Q: An arginine on a loop of the target, a phage related protein from Bartonella, reaches between the two chains of an antibody Fv. What are the starting sequences?

Target: MKADMDKIIREEARLIILKGLACERSETLSSAMIERLLYSYGIRRDGDFVRNELAWMEDQGAVTLKCMGSVLIAALTERGARHLDRSFSIEGIKRPKRSSIKDEVKDAQGRSWTVNSD

Binder: VH: EVKLLESGGGLVKPGGSLKLSCTASGISVSVIWMSWVRQIPEKRLEWVASISYQGNIRYPDSVAGRFTISRDNVRNILYLQMSSLRSEDTALYYCARGGPLDYWGQGTLVTVSS VL: DIVMTQAAFSNPVTLGTSASISCRSTKSLLNSNGLTSLYWYLQKPGQSPQLLIYQAPFRASGVPNRFSSSGSGTDFTLRISRVEAEDVGVYYCAQDSQTSSTFGGGTKLEIK

Predicted complex (target, then binder):
């Protein structure tokens, strides 16, 4: 039961991270900003959780990572972007809604906007 | 391999209209930021339009109200509809992908001259 | 809007030595997320611009480490160690805020 919920939380967090990266004009976020992003979705996990999820996502090719001191800088890849448009599926990341369905996405400051996919 | 190919440039009189196209392959235009950037010959680069994954659209004041960025996600084409063209709009128009603009097309030339 | 300023020409350099290209912005480029929204592009003769540095100081994929960016706030430098003939072209700095993107006027790299 607890292990199943933890898997669900990780899969959800990974999708939220991809959506957050895609919303940024730079397509990058720091691990500190990702922690805040996850908090705004009710996923209240620490920096170690974020680092572990980013490492896993890099292993899957969904993001690239660079280090700046103790902070990771995550960037969206083409493979991660294709998971978002459903042209490719990354096992272990929650499947996004179909592109014609609006999603609410929050930025790292918790501000909401609507995602339109044509 | 990501490729971007612009088309639709040409000679047009002031006040006229043109629609530029950018055909993309290797990635979907619907899942990343896409931009139009123009270059005055021999001179500076100027950003003229962007559209995000979310469909958020941005323009500088110099073209706001005259240019419209759009996309066809099925055909994987980015568009720039230009109207009320002026001589200062004469430039080589590039489409570029991503927030960092890490892929650029070769450009299509727009000349606005009477 | 944020104005980006570059000199039109660099000091001429000898092949194999270092070059520096300066860029200044009218406002700080340090974002609330702790990243600096500064970008460097190279346009080689007859080619489209290519990305060298994104969210300074990070190098774009495939860019050799002899290219580096330094500086903070409003003053930035692109350094090219061991300049090669293929490095000839115009170097643009750019900023990319949530509302706009602006480019410097470009600095032409000159080789003696």
């Amino acid at each position: 039961m607890k292990a199943d919920m933890d898997k669900i939380i990780r899969e959800e967090a990974r999708l939220i991270i991809l959506k957050g990266l895609a919303c940024e004009r730079s397509e990058t976020l720091s691990s500190a900003m990702i922690e805040r992003l996850l908090y705004s979705y009710g996923i209240r996990r620490d920096g170690d959780f974020v680092r572990n999820e980013l490492a896993w996502m890099e292993d899957q090719g969904a993001v690239t990572l660079k280090c700046m001191g103790s902070v990771l800088i995550a960037a969206l890849t083409e493979r991660g972007a294709r998971h978002l448009d459903r042209s490719f599926s990354i096992e272990g990341i929650k499947r996004p809604k179909r592109s014609s369905i609006k999603d609410e996405v929050k930025d790292a400051q918790g501000r909401s906007w609507t995602v339109n996919s044509d | 391999e990501v490729k971007l190919l612009e088309s639709g440039g040409g000679l047009v009189k002031p006040g006229g209209s043109l629609k530029l196209s950018c055909t993309a392959s290797g990635i979907s235009v619907s899942v990343i930021w896409m931009s139009w950037v123009r270059q005055i010959p021999e001179k500076r680069l100027e950003w003229v339009a962007s559209i995000s994954y979310q469909g958020n659209i941005r323009y500088p004041d110099s073209v706001a109200g005259r240019f419209t960025i759009s996309r066809d996600n099925v055909r994987n084409i980015l568009y720039l509809q230009m109207s009320s063209l002026r001589s200062e709009d004469t430039a080589l128009y590039y489409c570029a992908r991503g927030g960092p603009l890490d892929y650029w097309g070769q450009g299509t030339l727009v000349t606005v001259s009477s | 809007d944020i104005v980006m300023t570059q000199a039109a020409f660099s000091n001429p350099v000898t092949l194999g030595t270092s070059a520096s290209i300066s860029c200044r912005s009218t406002k700080s480029l340090l974002n609330s997320n702790g990243l600096t929204s500064l970008y460097w592009y190279l346009q080689k003769p007859g080619q489209s611009p290519q990305l060298l540095i994104y969210q300074a100081p990070f190098r774009a994929s495939g860019v050799p480490n002899r290219f580096s960016s330094s500086g903070s706030g409003t003053d930035f430098t692109l350094r090219i160690s061991r300049v090669e003939a293929e490095d000839v072209g115009v170097y643009y700095c750019a900023q990319d805020s949530q509302t706009s993107s602006t480019f410097g006027g470009g600095t032409k790299l000159e080789i003696k």

A: That arginine, Arg25, forms a salt bridge with LC Asp96 and packs against HC Trp33. HC and LC mark the binder's heavy and light chains, each numbered sequentially; residues without either label are the target's. All structures and binding changes here come from computation, not experiment.

Q: Is HC G99H with HC D102P and LC S97N an upgrade?

A: Yes, a predicted upgrade, and it becomes the running best. In the third heavy-chain loop, HC His99 keeps glycine's backbone hydrogen bond to Arg25, packs against it and adds a backbone bond to Ser26. LC 97 goes from grazing Arg25 to a backbone hydrogen bond with it, while HC 102 has no steady contact either way. HC Arg97 also gains a salt bridge to Glu27. No single mutation can take the credit.

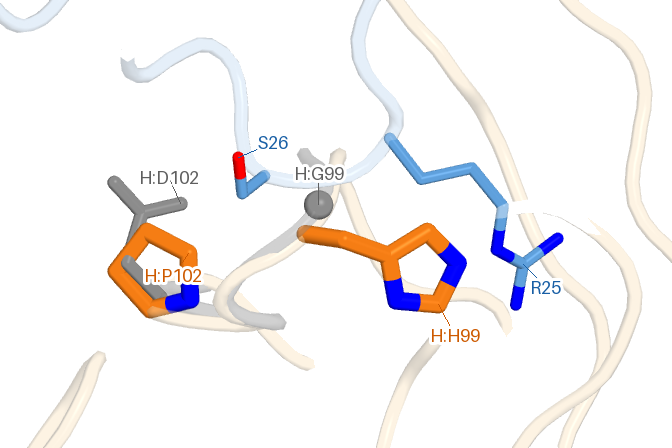
HC G99H and D102P near Arg25 and Ser26, with old side chains gray, new ones orange and target residues blue. These views use one predicted model apiece and draw its polar contacts as dashes; the text counts only contacts that most of the models share.

Q: If we make HC N56V and HC R97F, do we lose affinity?

A: Yes, predicted affinity falls sharply, and no reliable pose emerges. HC Asn56 lies against Trp113 in the running best, and HC Arg97 pairs with Glu27. Phenylalanine cannot form that salt bridge, a plausible but unisolated cause.

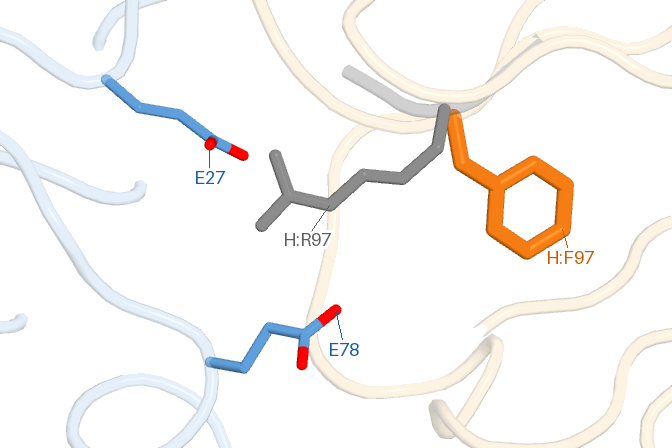
HC R97F laid onto the earlier pose, with Glu27 and Glu78.

Q: Could HC I32V and LC N33D boost binding?

A: Yes, they likely do, and both carry forward. The smaller HC Val32 only brushes Glu27, where isoleucine packs. LC Asp33 gives up asparagine's contacts with Ser30 and Met33 and just grazes Met68. Elsewhere, HC Tyr103 meets Glu78 and LC Gln98 bonds to Glu24. The mutated residues' own contacts do not explain the gain.

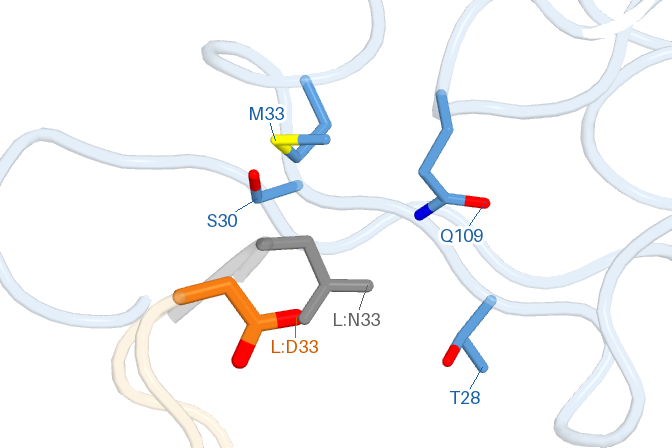
LC N33D with Thr28, Ser30 and Met33.

Q: How do HC Y53G, LC L35G and LC F58I alter the interaction?

A: The modelled interaction is greatly diminished. HC Tyr53 covers Lys19, Ala22, Cys23 and Val105, and glycine holds none of them. LC Gly35 loses leucine's packing on Met68 and Ile73, although LC Ile58 still meets phenylalanine's partners, Lys66 and Ile73. Stripping away nonpolar surface probably does the harm.

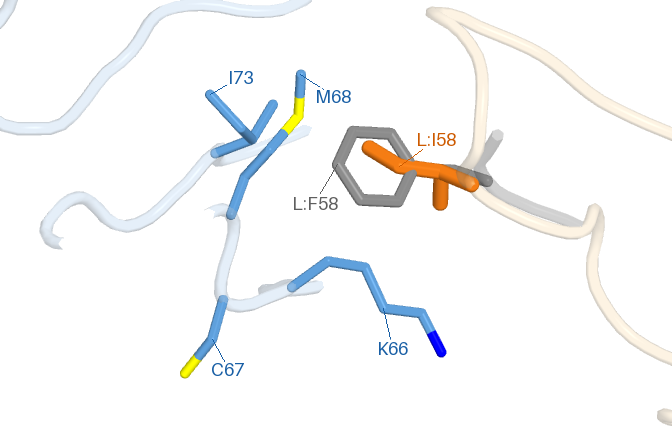
LC F58I with Lys66, Met68 and Ile73.

Q: Could you help me understand how HC V31L, HC R58Y and LC D96L affect recognition?

A: Predicted recognition improves, giving a new running best. HC Leu31 keeps Asp85 and trades Ala81 and Leu84 for Ser117. HC 58 loses a faint touch on Arg25, and LC 96 loses its salt bridge to it. However, LC Ser100 and LC Ser101 now hydrogen bond to Arg25, suggesting that neutral partners can satisfy this arginine.

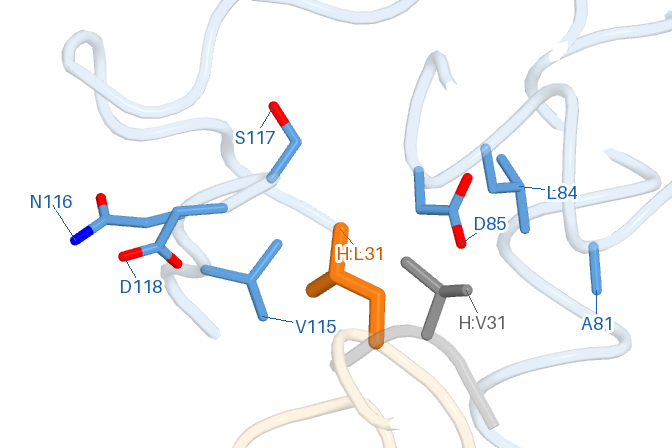
HC V31L with Ala81, Leu84, Asp85 and Ser117.

Q: What is the expected outcome of HC S28V, LC D33N and LC L96A relative to the running best?

A: Binding is likely much impaired. Valine lacks the hydroxyl that lets HC Ser28 bond to Asp85. LC 33 swaps packing on Met33 for a hydrogen bond to Ser26, and LC 96 has no steady contact before or after. HC Arg97 also loses a salt bridge to Glu78, so weaker pairing with the target's acidic residues may be responsible.

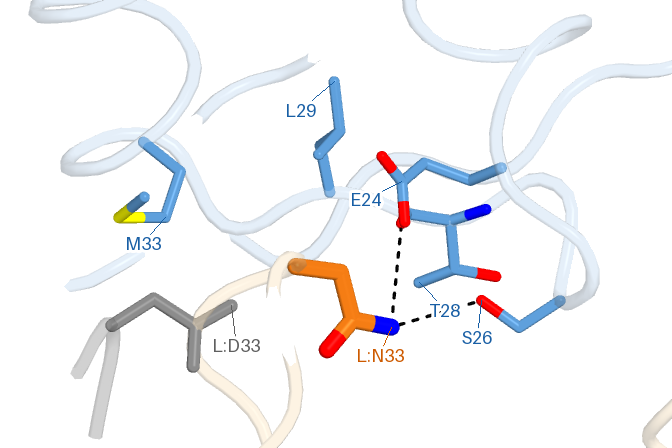
LC D33N with Ser26 and Met33, the old binder laid onto the new pose.

Q: Is HC Q54E an upgrade?

A: No, it is predicted to be a large downgrade. Glutamine, in the second heavy-chain loop, packs on Cys23 and Trp113; glutamate keeps only Cys23, and neighbouring HC Tyr53 loses Val105. The two side chains are nearly the same shape, so the likely problem is negative charge on a largely nonpolar patch near Glu104.

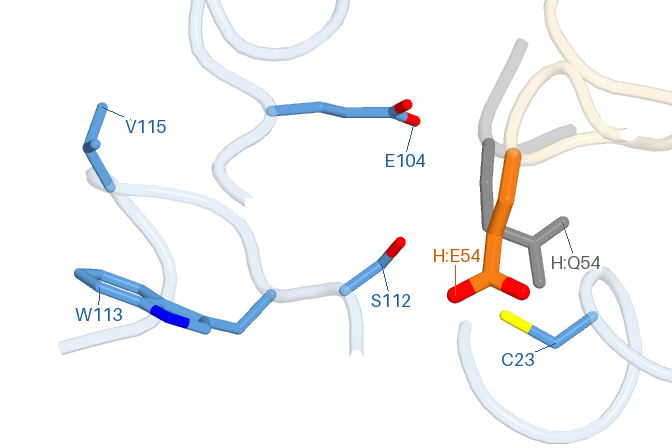
HC Q54E with Cys23, Glu104 and Trp113.

Q: Does HC N56M cost affinity?

A: Yes, computed affinity drops steeply. Methionine packs on Trp113, which asparagine only skims here, but HC Tyr53 loses Val105 and HC Leu31 loses Ser117. The contacts give no clear explanation. Since valine here also belongs to a much poorer design, this loop may prefer a small polar residue.

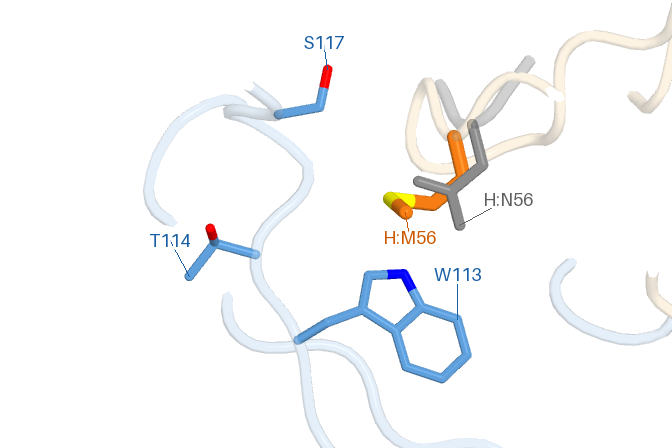
HC N56M with Trp113, Thr114 and Ser117.

Q: Could HC R97Y, LC L35V and LC L96I strengthen binding?

A: No, they likely weaken it greatly, and the complex cannot be placed with confidence. In the running best, HC Arg97 bridges Glu27 and Glu78, LC Leu35 rests on Ile73, and LC Leu96 has no steady partner. The leucine swaps are conservative, so suspicion falls on the lost positive charge, as with phenylalanine at HC 97.

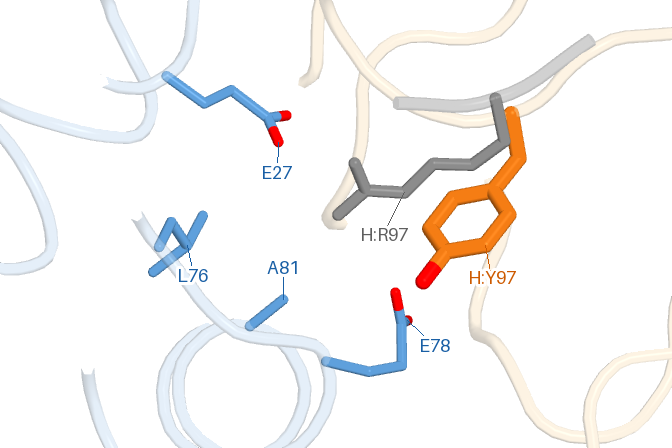
HC R97Y laid onto the earlier pose, with Glu27 and Glu78.

Q: State how HC Y53I and LC S101I change the interaction.

A: The predicted interaction is severely diminished, with no trustworthy pose. HC Tyr53 spans Ala22, Cys23, Val105 and Val115, a stretch that isoleucine may be too short to cover. Isoleucine at LC 101 also lacks serine's hydroxyl for bonding to Arg25. Either loss could matter.

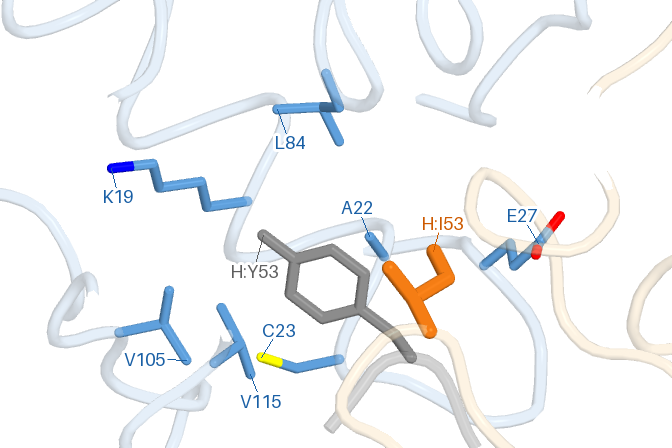
HC Y53I laid onto the earlier pose, with Ala22, Cys23, Val105 and Val115.

Q: I wonder what LC Y54R does to recognition.

A: Recognition is predicted to suffer badly. This framework tyrosine lies against Thr28 and Lys66 on the target's strands. Arginine replaces that packing with a hydrogen bond to the Ser26 backbone. One bond apparently cannot make up for the ring, and a positive charge near Lys66 may add repulsion.

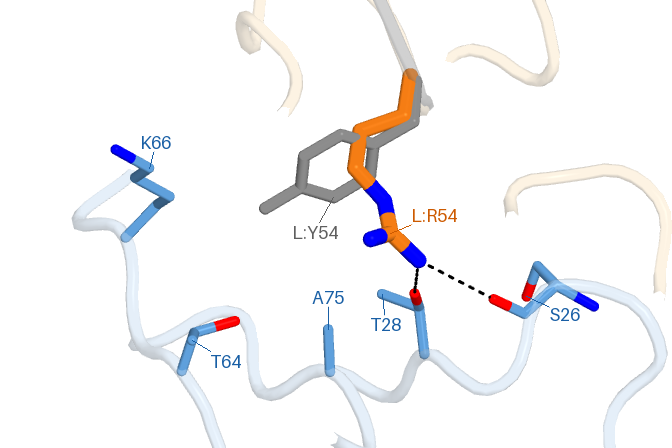
LC Y54R with Ser26, Thr28 and Lys66.

Q: Report the expected outcome of HC H99G relative to the running best.

A: Binding is likely improved, and the mutation is kept. Histidine here packs on Ser26, whereas the restored glycine makes backbone hydrogen bonds with Arg25 and Glu27. HC Pro100 now settles on Ser26 and Glu27, although HC Arg97 loses its bridge to Glu27. Removing the side chain seems to let the two loops fit closely, so the first step's gain may have come from its other mutations.

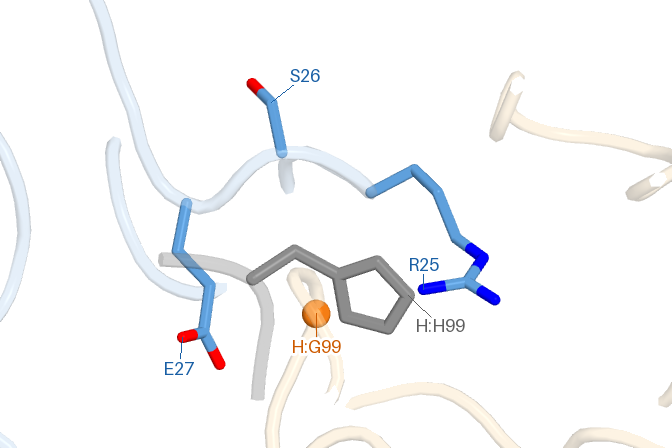
HC H99G with Arg25, Ser26 and Glu27.

Q: Do HC L31F, HC G99Q and LC F58W make an upgrade?

A: No, the prediction is a large downgrade. HC Phe31 adds Leu84 to its Asp85 contact, and LC Trp58 keeps Lys66 and Ile73. HC Gln99 packs on Arg25 and Ser26 but loses glycine's backbone bonds, and HC Pro100 leaves Ser26. This fits crowding at HC 99, though the other two mutations may contribute.

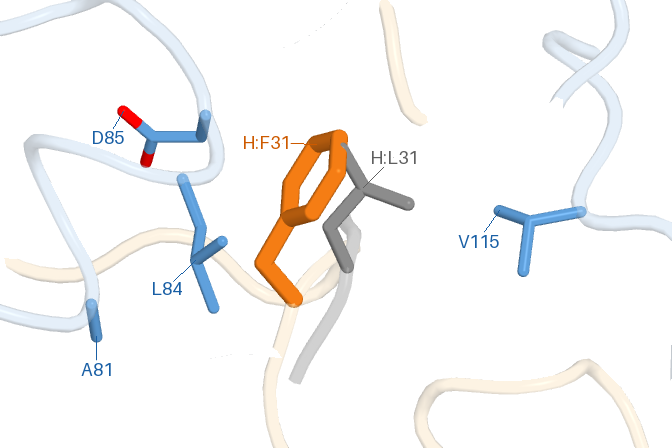
HC L31F with Ala81, Leu84 and Asp85.

Q: If we make HC L31I, HC P100D and HC L101D, do we lose affinity?

A: Yes, predicted affinity falls a long way, leaving no dependable pose. In the running best, HC Leu31 meets Asp85, HC Pro100 lies on Ser26 and Glu27, and HC Leu101 grazes Arg25. Two new carboxylates near Glu27 could repel it, and removing proline could loosen the loop.

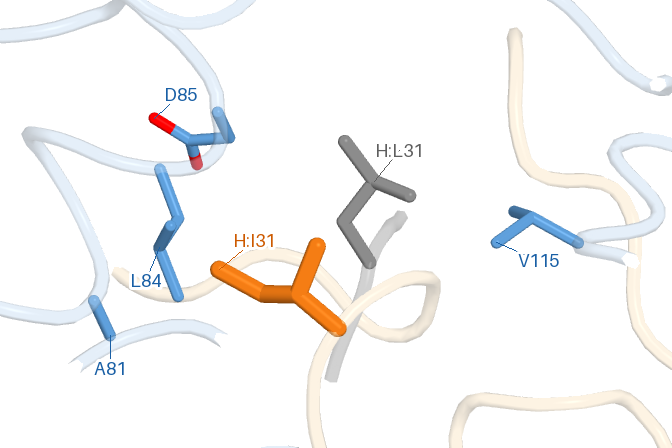
HC L31I with Ala81, Leu84 and Asp85.

Q: Could HC S30K, HC W33R and LC L96W boost binding?

A: No, they likely reduce it greatly, and the pose becomes uncertain. HC Ser30 only brushes Asp85, but HC Trp33 hydrogen bonds to the backbone of Ala22, Cys23 and Glu24 and packs on Glu24 and Arg25. Arginine would replace that ring with a like charge beside Arg25. Tryptophan at LC 96, where leucine now packs on Arg25, may also crowd the site.

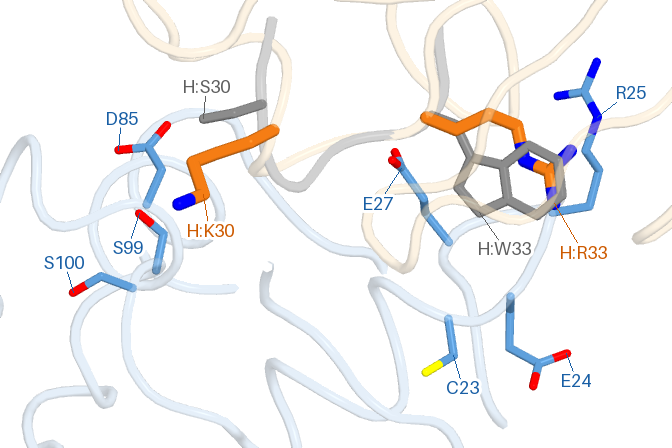
HC W33R and S30K laid onto the earlier pose, with Glu24, Arg25 and Asp85.

Q: How does LC L35S alter the interaction?

A: It leaves the predicted interaction about the same, so the running best keeps leucine. Serine gives up packing on Met68 and Ile73, retaining just a touch on Met68, and LC Gln55 loses its bonds to Ser26 and Thr28. These contacts appear dispensable, hinting that the earlier loss with LC L35G owes more to its companion mutations.

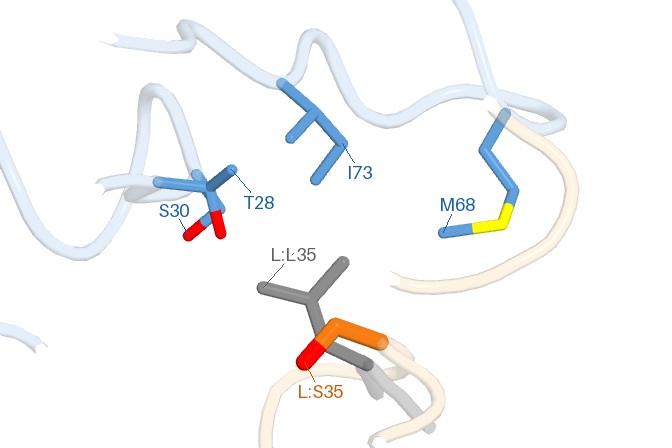
LC L35S with Met68 and Ile73.

Q: Which design is best overall?

A: The one produced by HC H99G, which has a confidently modelled interface and is predicted to bind far better than the start. It carries HC V31L, I32V, R58Y and D102P, with LC N33D, D96L and S97N.

Final design: VH: EVKLLESGGGLVKPGGSLKLSCTASGISVSLVWMSWVRQIPEKRLEWVASISYQGNIYYPDSVAGRFTISRDNVRNILYLQMSSLRSEDTALYYCARGGPLPYWGQGTLVTVSS VL: DIVMTQAAFSNPVTLGTSASISCRSTKSLLNSDGLTSLYWYLQKPGQSPQLLIYQAPFRASGVPNRFSSSGSGTDFTLRISRVEAEDVGVYYCAQLNQTSSTFGGGTKLEIK

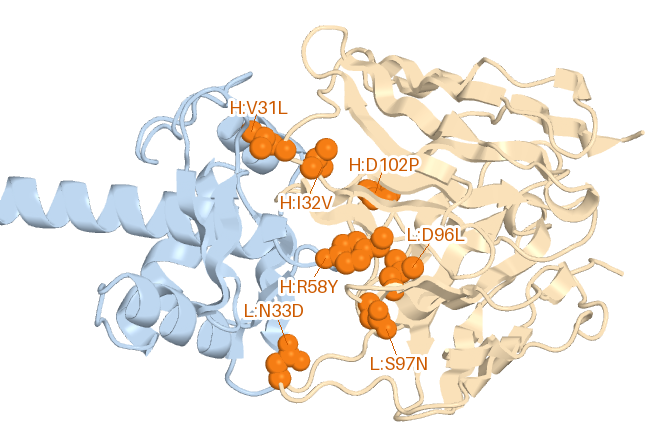
The whole final complex, target pale blue and binder pale orange, with side chains that differ from the start as orange spheres.

Q: What does this target want from a binder?

A: The predictions favor a close fit around the loop from Glu24 to Glu27. HC Trp33 and LC Leu96 pack on Arg25, and LC Gln98 and LC Ser101 supply neutral hydrogen bonds, with no salt bridge required. Glycine at HC 99, followed by proline, lets the backbone approach.

On the flanks, they favor tyrosine at LC 54 against Thr28, neutral glutamine at HC 54 and asparagine at HC 56 beside Trp113. Tyrosine at HC 53, over Ala22, Cys23 and Val105, and arginine at HC 97, facing Glu78, also look important, although they are only ever changed alongside other residues. LC 35 tolerates serine.

The changes to avoid, by these predictions, are negative charge at HC 54, methionine at HC 56, arginine at LC 54, bulk at HC 99 and probably acidic residues at HC 100 and 101.